The target is a DUF982 domain-containing protein from Hyphomicrobiales.

Target sequence: MNDRTFDRPVLVKNGQFLIEEIGCLADAFEFLEEWPKNRRGPIYDTAFRACQRAHDGHIPLSVARDAFAGFARSAKVLEDVSAAMPWMAGNTGRATA

Starting minibinder: PTKAELEAYIEIAEELKANVPKADDLKAFLPFLEGQFEAVVGKAPPIIKETEKIFDSLSRKQQIKAVQALFQLFIDVTKKLLANH

Nothing was measured in a lab: every structure was computed, and every effect was judged from the predicted interface.

## Variant 1: A23S

Ala23, in a binder loop, rested against the target's Pro42. With serine there, the variant came out ahead in the prediction and became the best design so far. Ser23 kept the same contact, so the interface did not explain the gain. Its hydroxyl may have suited a loop exposed to water.

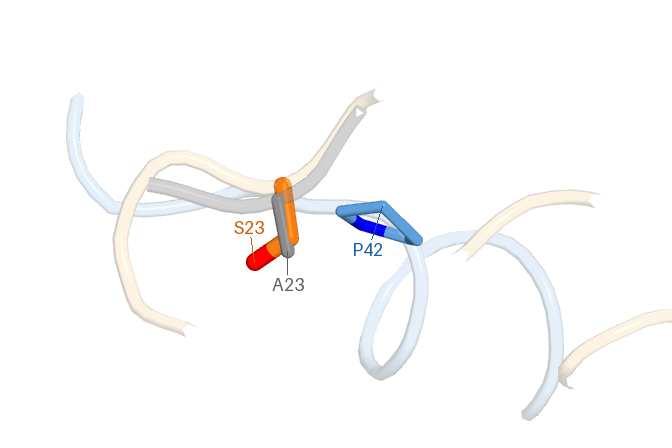
A23S beside the target's Pro42, with the old side chain gray, the new one orange and target residues blue. Dashes in these pictures mark polar contacts in a single prediction; some don't hold up in repeat predictions, and the text doesn't count them.

## Variant 2: F29W

Phe29, in the binder's second helix, lay against the target's Ile43. Tryptophan put the variant far behind in the prediction. Trp29 reached both Pro42 and Ile43, and the binder's Ala28 met the target's Ser74, but the binder's Leu16 lost Pro42 and its Pro31 lost Ser74. The larger ring probably disturbed its neighbors' fit.

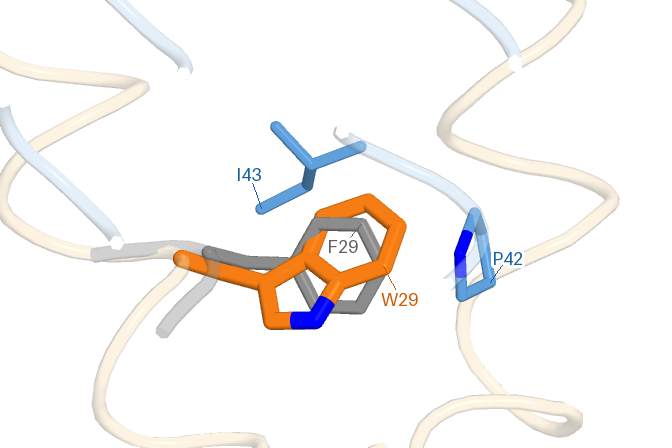
F29W with the target's Pro42 and Ile43.

## Variant 3: E15S

Glu15, in the binder's first helix, made a hydrogen bond to the target's Thr46 and a salt bridge with its Arg49. The serine variant fell far behind, and the prediction could not place it reliably on the target. Short and uncharged, serine presumably could not stand in for the carboxylate.

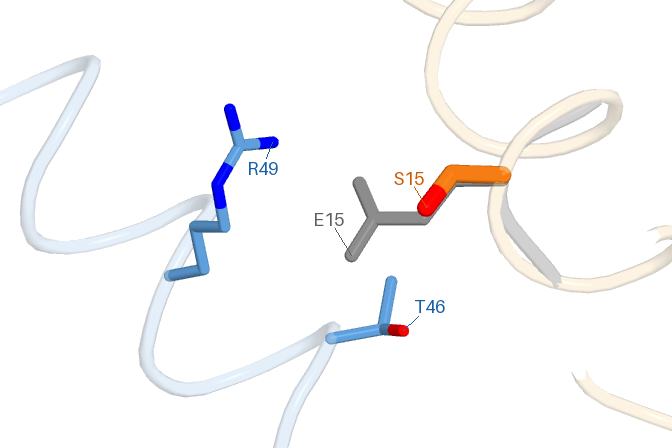
E15S laid onto the earlier design's pose, with the target's Thr46 and Arg49.

## Variant 4: N19Y

Asn19, in the binder's first helix, only grazed the target's Pro42. The prediction placed the tyrosine variant behind the best design so far. Tyr19 settled against Pro42, as aromatic rings often do with proline, but the binder's Glu15 lost its hydrogen bond to the target's Thr46. The added packing may not have repaid that loss.

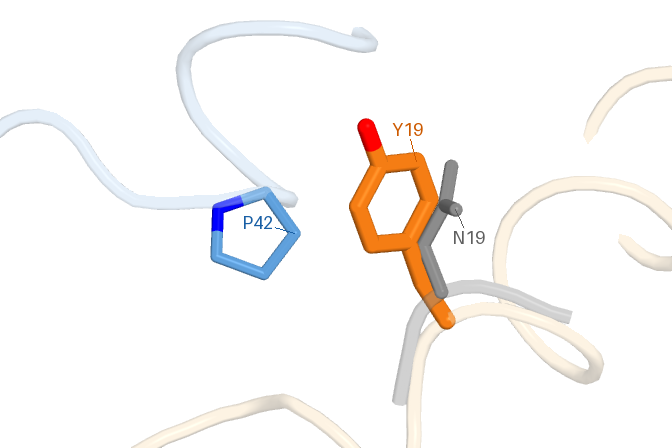
N19Y with the target's Pro42.

## Variant 5: E15Q

Glutamine replaced the binder's Glu15, the partner of the target's Thr46 and Arg49. This variant came out far behind, with no dependable predicted pose. Glutamine has nearly the shape of glutamate and can still form hydrogen bonds, so the missing negative charge was the likely cause.

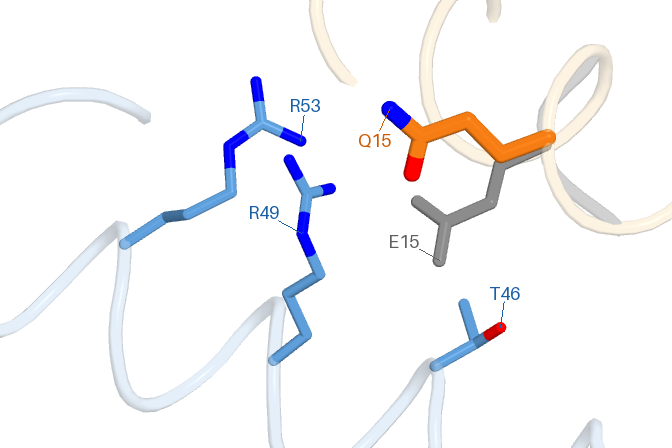
E15Q overlaid on the earlier design's pose, with the target's Thr46, Arg49 and Arg53.

## Variant 6: E15K

Lysine was next to replace the binder's Glu15, opposite the target's Thr46 and Arg49. It left the variant far behind in the prediction, and the binder's position was again uncertain. Arg49 may have repelled the positive charge, but the neutral replacements also fared badly, so loss of the carboxylate was the simplest shared explanation.

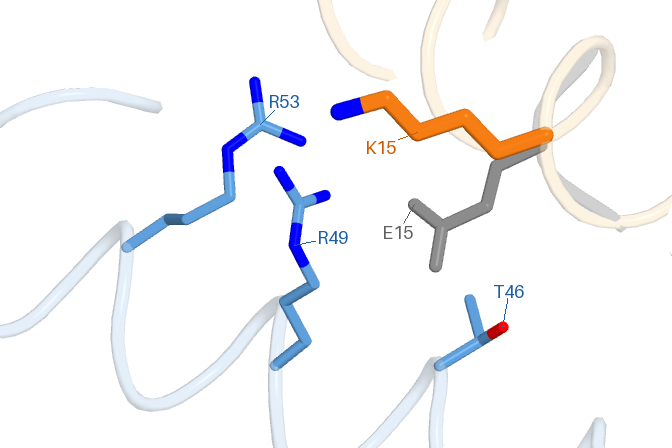
E15K superimposed on the earlier design's pose, with the target's Thr46, Arg49 and Arg53.

## Variant 7: A39V

Ala39, in the binder's second helix, sat against the target's Asp66. Valine came out ahead in the prediction and was carried forward alongside Ser23. Val39 still met Asp66, and its extra methyl groups perhaps filled the space better. The binder's Glu34 lost its salt bridge with the target's Arg73, which suggested that this pairing was dispensable.

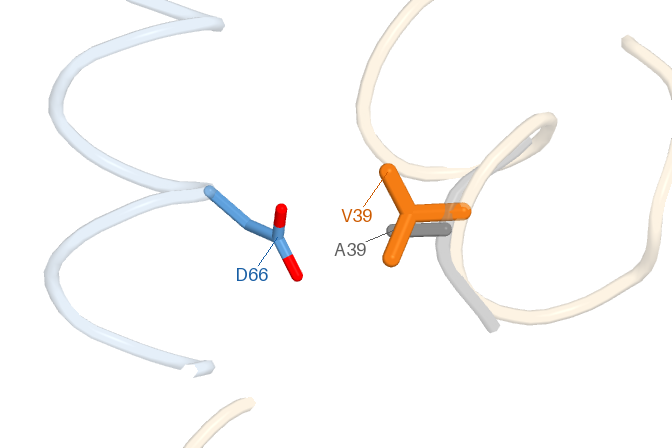
A39V with the target's Asp66.

## Variant 8: E5I

Glu5, early in the binder's first helix, lay along the target's Pro60 and Val63 and hydrogen-bonded to its Ser62. With isoleucine, the variant dropped far behind, and no trustworthy pose emerged. Nonpolar neighbors might seem to invite isoleucine, but its side chain cannot form a hydrogen bond. Glutamate probably served twice, packing with its stem and bonding with its tip.

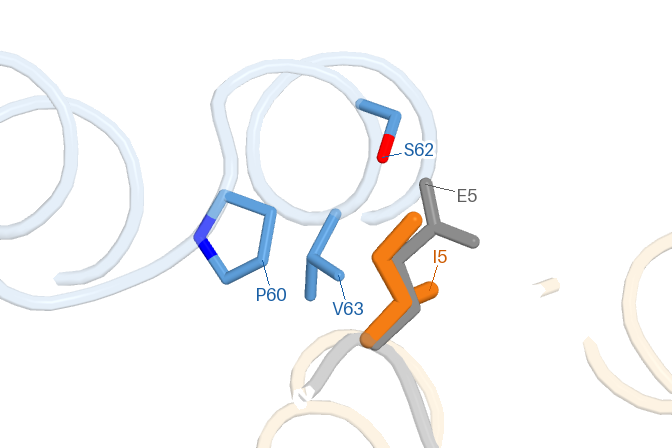
E5I laid onto the earlier design's pose, with the target's Pro60, Ser62 and Val63.

## Variant 9: Q36V

Gln36, in the binder's second helix, made only glancing contact with the target's Asp66 and Ala67. The valine variant finished far behind in the prediction, without a well-defined placement. Such faint contacts did not account for so large a loss. Valine branches close to the backbone and may have strained the helix here.

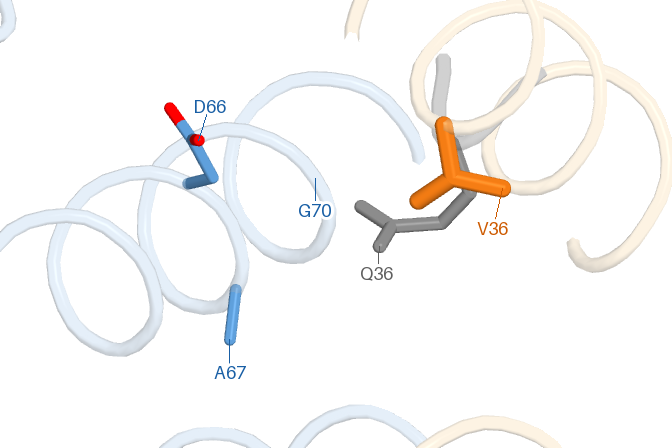
Q36V with the target's Asp66, Ala67 and Gly70.

## Variant 10: Y9W

Tyr9, in the binder's first helix, leaned on the target's Val63 and hydrogen-bonded to its Asp66. Tryptophan came out behind in the prediction. Trp9 touched Val63, Asp66 and Ala67 but made no such bond. The binder also lost the hydrogen bond from its Glu15 to Thr46 and the salt bridge from its Glu38 to Arg73. The broader ring apparently gained packing at the expense of polar contacts.

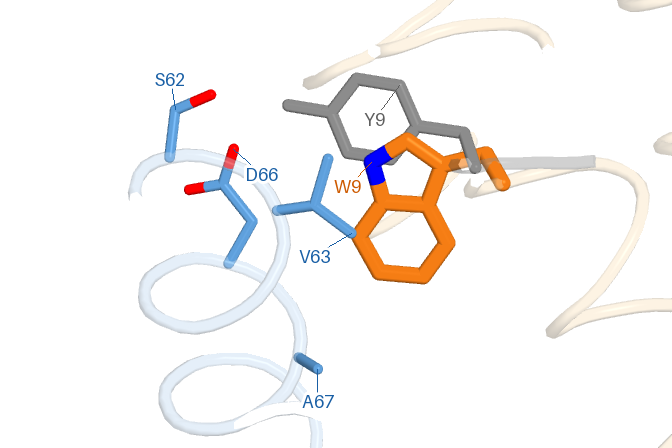
Y9W with the target's Ser62, Val63, Asp66 and Ala67.

## Variant 11: L16S

Leu16, in the binder's first helix, nestled among the target's Pro42, Ile43 and Thr46. Serine sent the variant far behind, and the prediction gave no convincing arrangement of the chains. A small polar side chain probably left this largely hydrophobic patch uncovered.

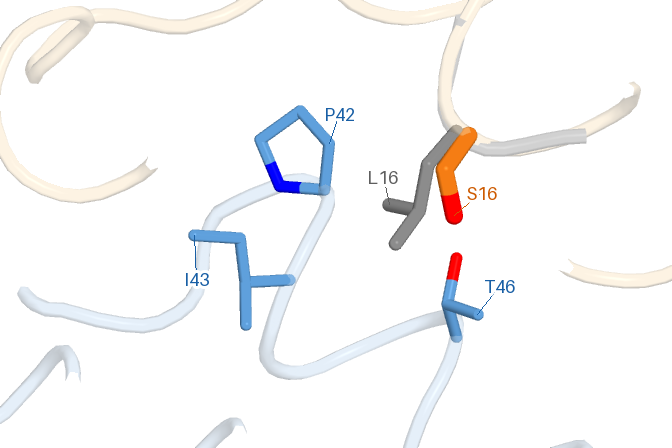
L16S overlaid on the earlier design's pose, with the target's Pro42, Ile43 and Thr46.

## Variant 12: L16I

Isoleucine, an isomer of leucine, replaced the binder's Leu16 against the target's Pro42, Ile43 and Thr46. The variant came out behind, though by less than the serine version. Ile16 retained only Thr46, while the binder's Phe29 picked up Pro42. Shape seemed to matter as well as hydrophobicity, since leucine branches farther out and could span the patch.

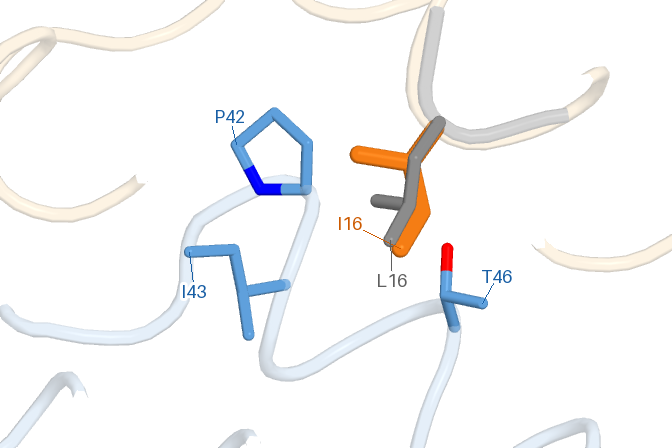
L16I with the target's Pro42, Ile43 and Thr46.

## Variant 13: F29D

Aspartate replaced the binder's Phe29, whose ring met the target's Ile43. The variant came out about level in the prediction, and phenylalanine was kept. Asp29 scarcely reached Ile43, so the ring's contact seemed to contribute little. Taken with the tryptophan result, this suggested that the position tolerated lost bulk better than added bulk.

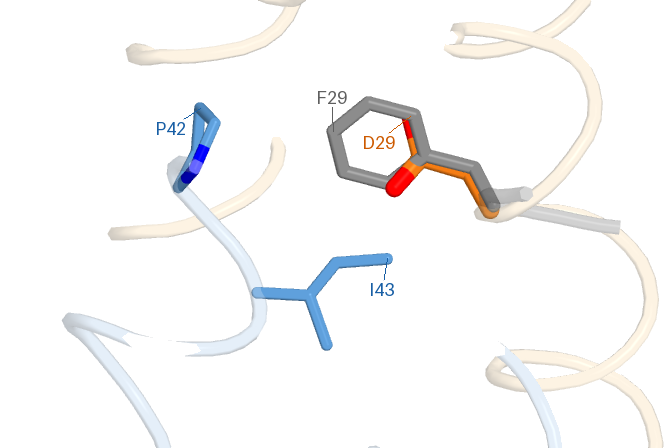
F29D with the target's Pro42 and Ile43.

## Variant 14: S23A

The binder's Ser23, next to the target's Pro42, was returned to alanine, this time with Val39 present. The reversal came out behind in the prediction, so serine stayed. Ala23 touched Pro42 too. The preference for serine thus held in both backgrounds, still without a contact to explain it.

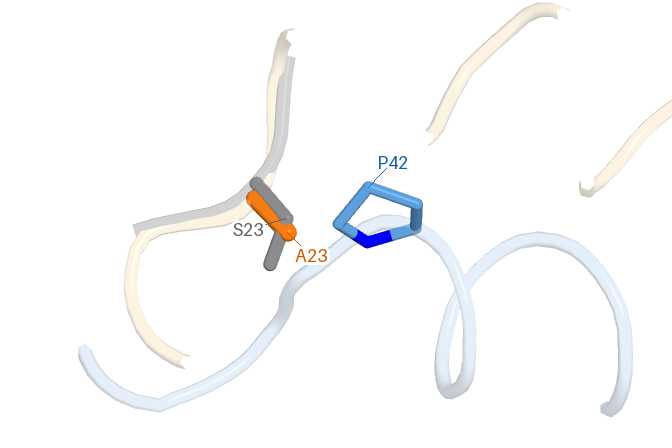
S23A with the target's Pro42.

## Variant 15: L73M

The binder's Leu73, in its fourth helix, had no lasting contact with the target. Methionine moved the variant ahead in the prediction and joined Ser23 and Val39 in the best design so far. Met73 formed no stable contact with the target either. Any benefit was presumably indirect, perhaps from a more flexible side chain settling among the binder's own helices.

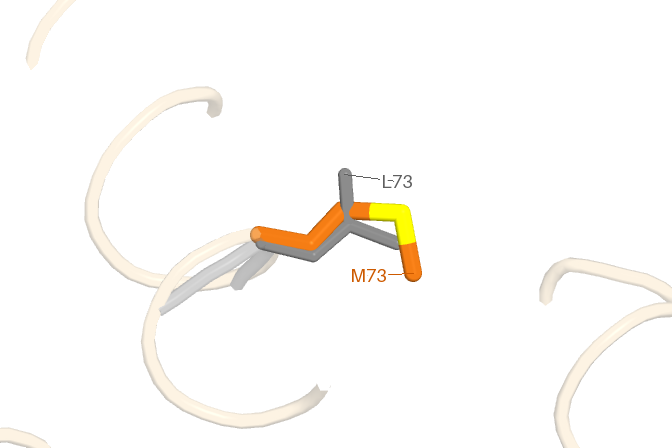
L73M, with no target residue close enough to be drawn.

## Variant 16: K65E

Lys65, also in the binder's fourth helix, did not consistently touch the target. The glutamate variant came out ahead in the prediction, and the replacement was kept. Glu65 likewise stayed clear of the interface, so contacts offered no explanation. A more negative binder may have better complemented the target's interface arginines, or the change may have steadied the binder itself.

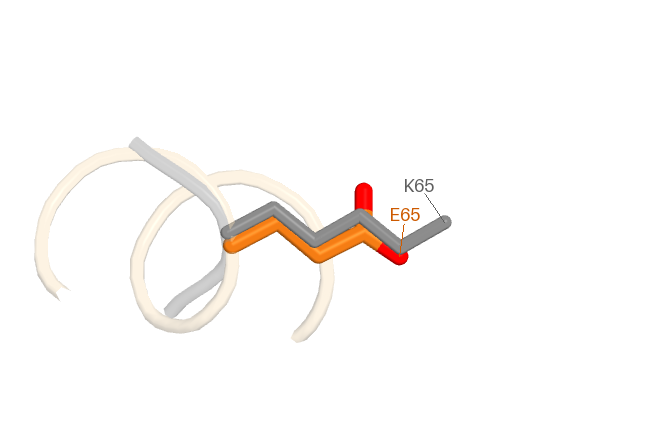
K65E, with no target residue near enough to be shown.

## The resulting design

The best design overall carried A23S+A39V+K65E+L73M. It came out far ahead of the start in the prediction, with a confidently modelled interface.

Final sequence: PTKAELEAYIEIAEELKANVPKSDDLKAFLPFLEGQFEVVVGKAPPIIKETEKIFDSLSRKQQIEAVQALFQMFIDVTKKLLANH

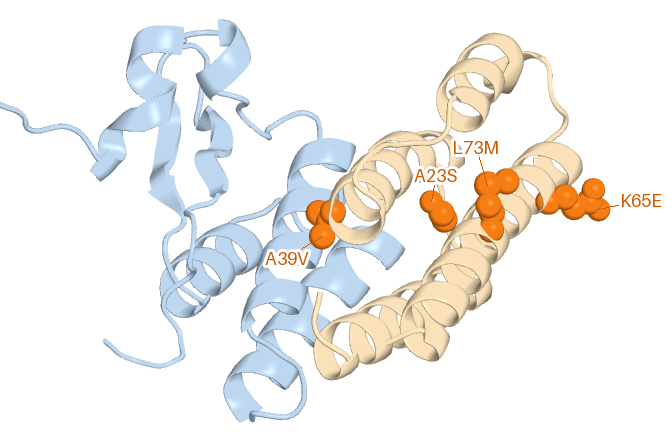
The whole final complex, with the target pale blue, the binder pale orange and side chains that differ from the start as orange spheres.

## What the target asks of a binder

The predictions favored a first helix that matched the target in both chemistry and shape. Binder position 15 needed the negative charge of glutamate, facing Thr46 and Arg49. Position 16 did best with leucine across Pro42, Ile43 and Thr46. Glu5 and Tyr9 each combined packing around the target's Val63 with a hydrogen bond, to Ser62 and Asp66 respectively.

Elsewhere in the binder, the predictions preferred serine at 23 beside the target's Pro42, valine at 39 against its Asp66, and glutamine over valine at 36. Away from the interface, they favored Glu65 and Met73. Other binder residues held contacts in the final model but were never varied: Ala8 with Ile59 and Val63, Glu11 with Arg53, Pro31 with Arg73 and Ser74, Phe32 with Ile43 and Gly70, and Glu38 with Arg73.

The predictions argued against removing the carboxylate at binder position 15, making position 5 purely hydrophobic, or shrinking or reshaping Leu16. They also disfavored larger aromatic side chains at 9, 19 and 29, each of which touched more of the target but cost contacts elsewhere.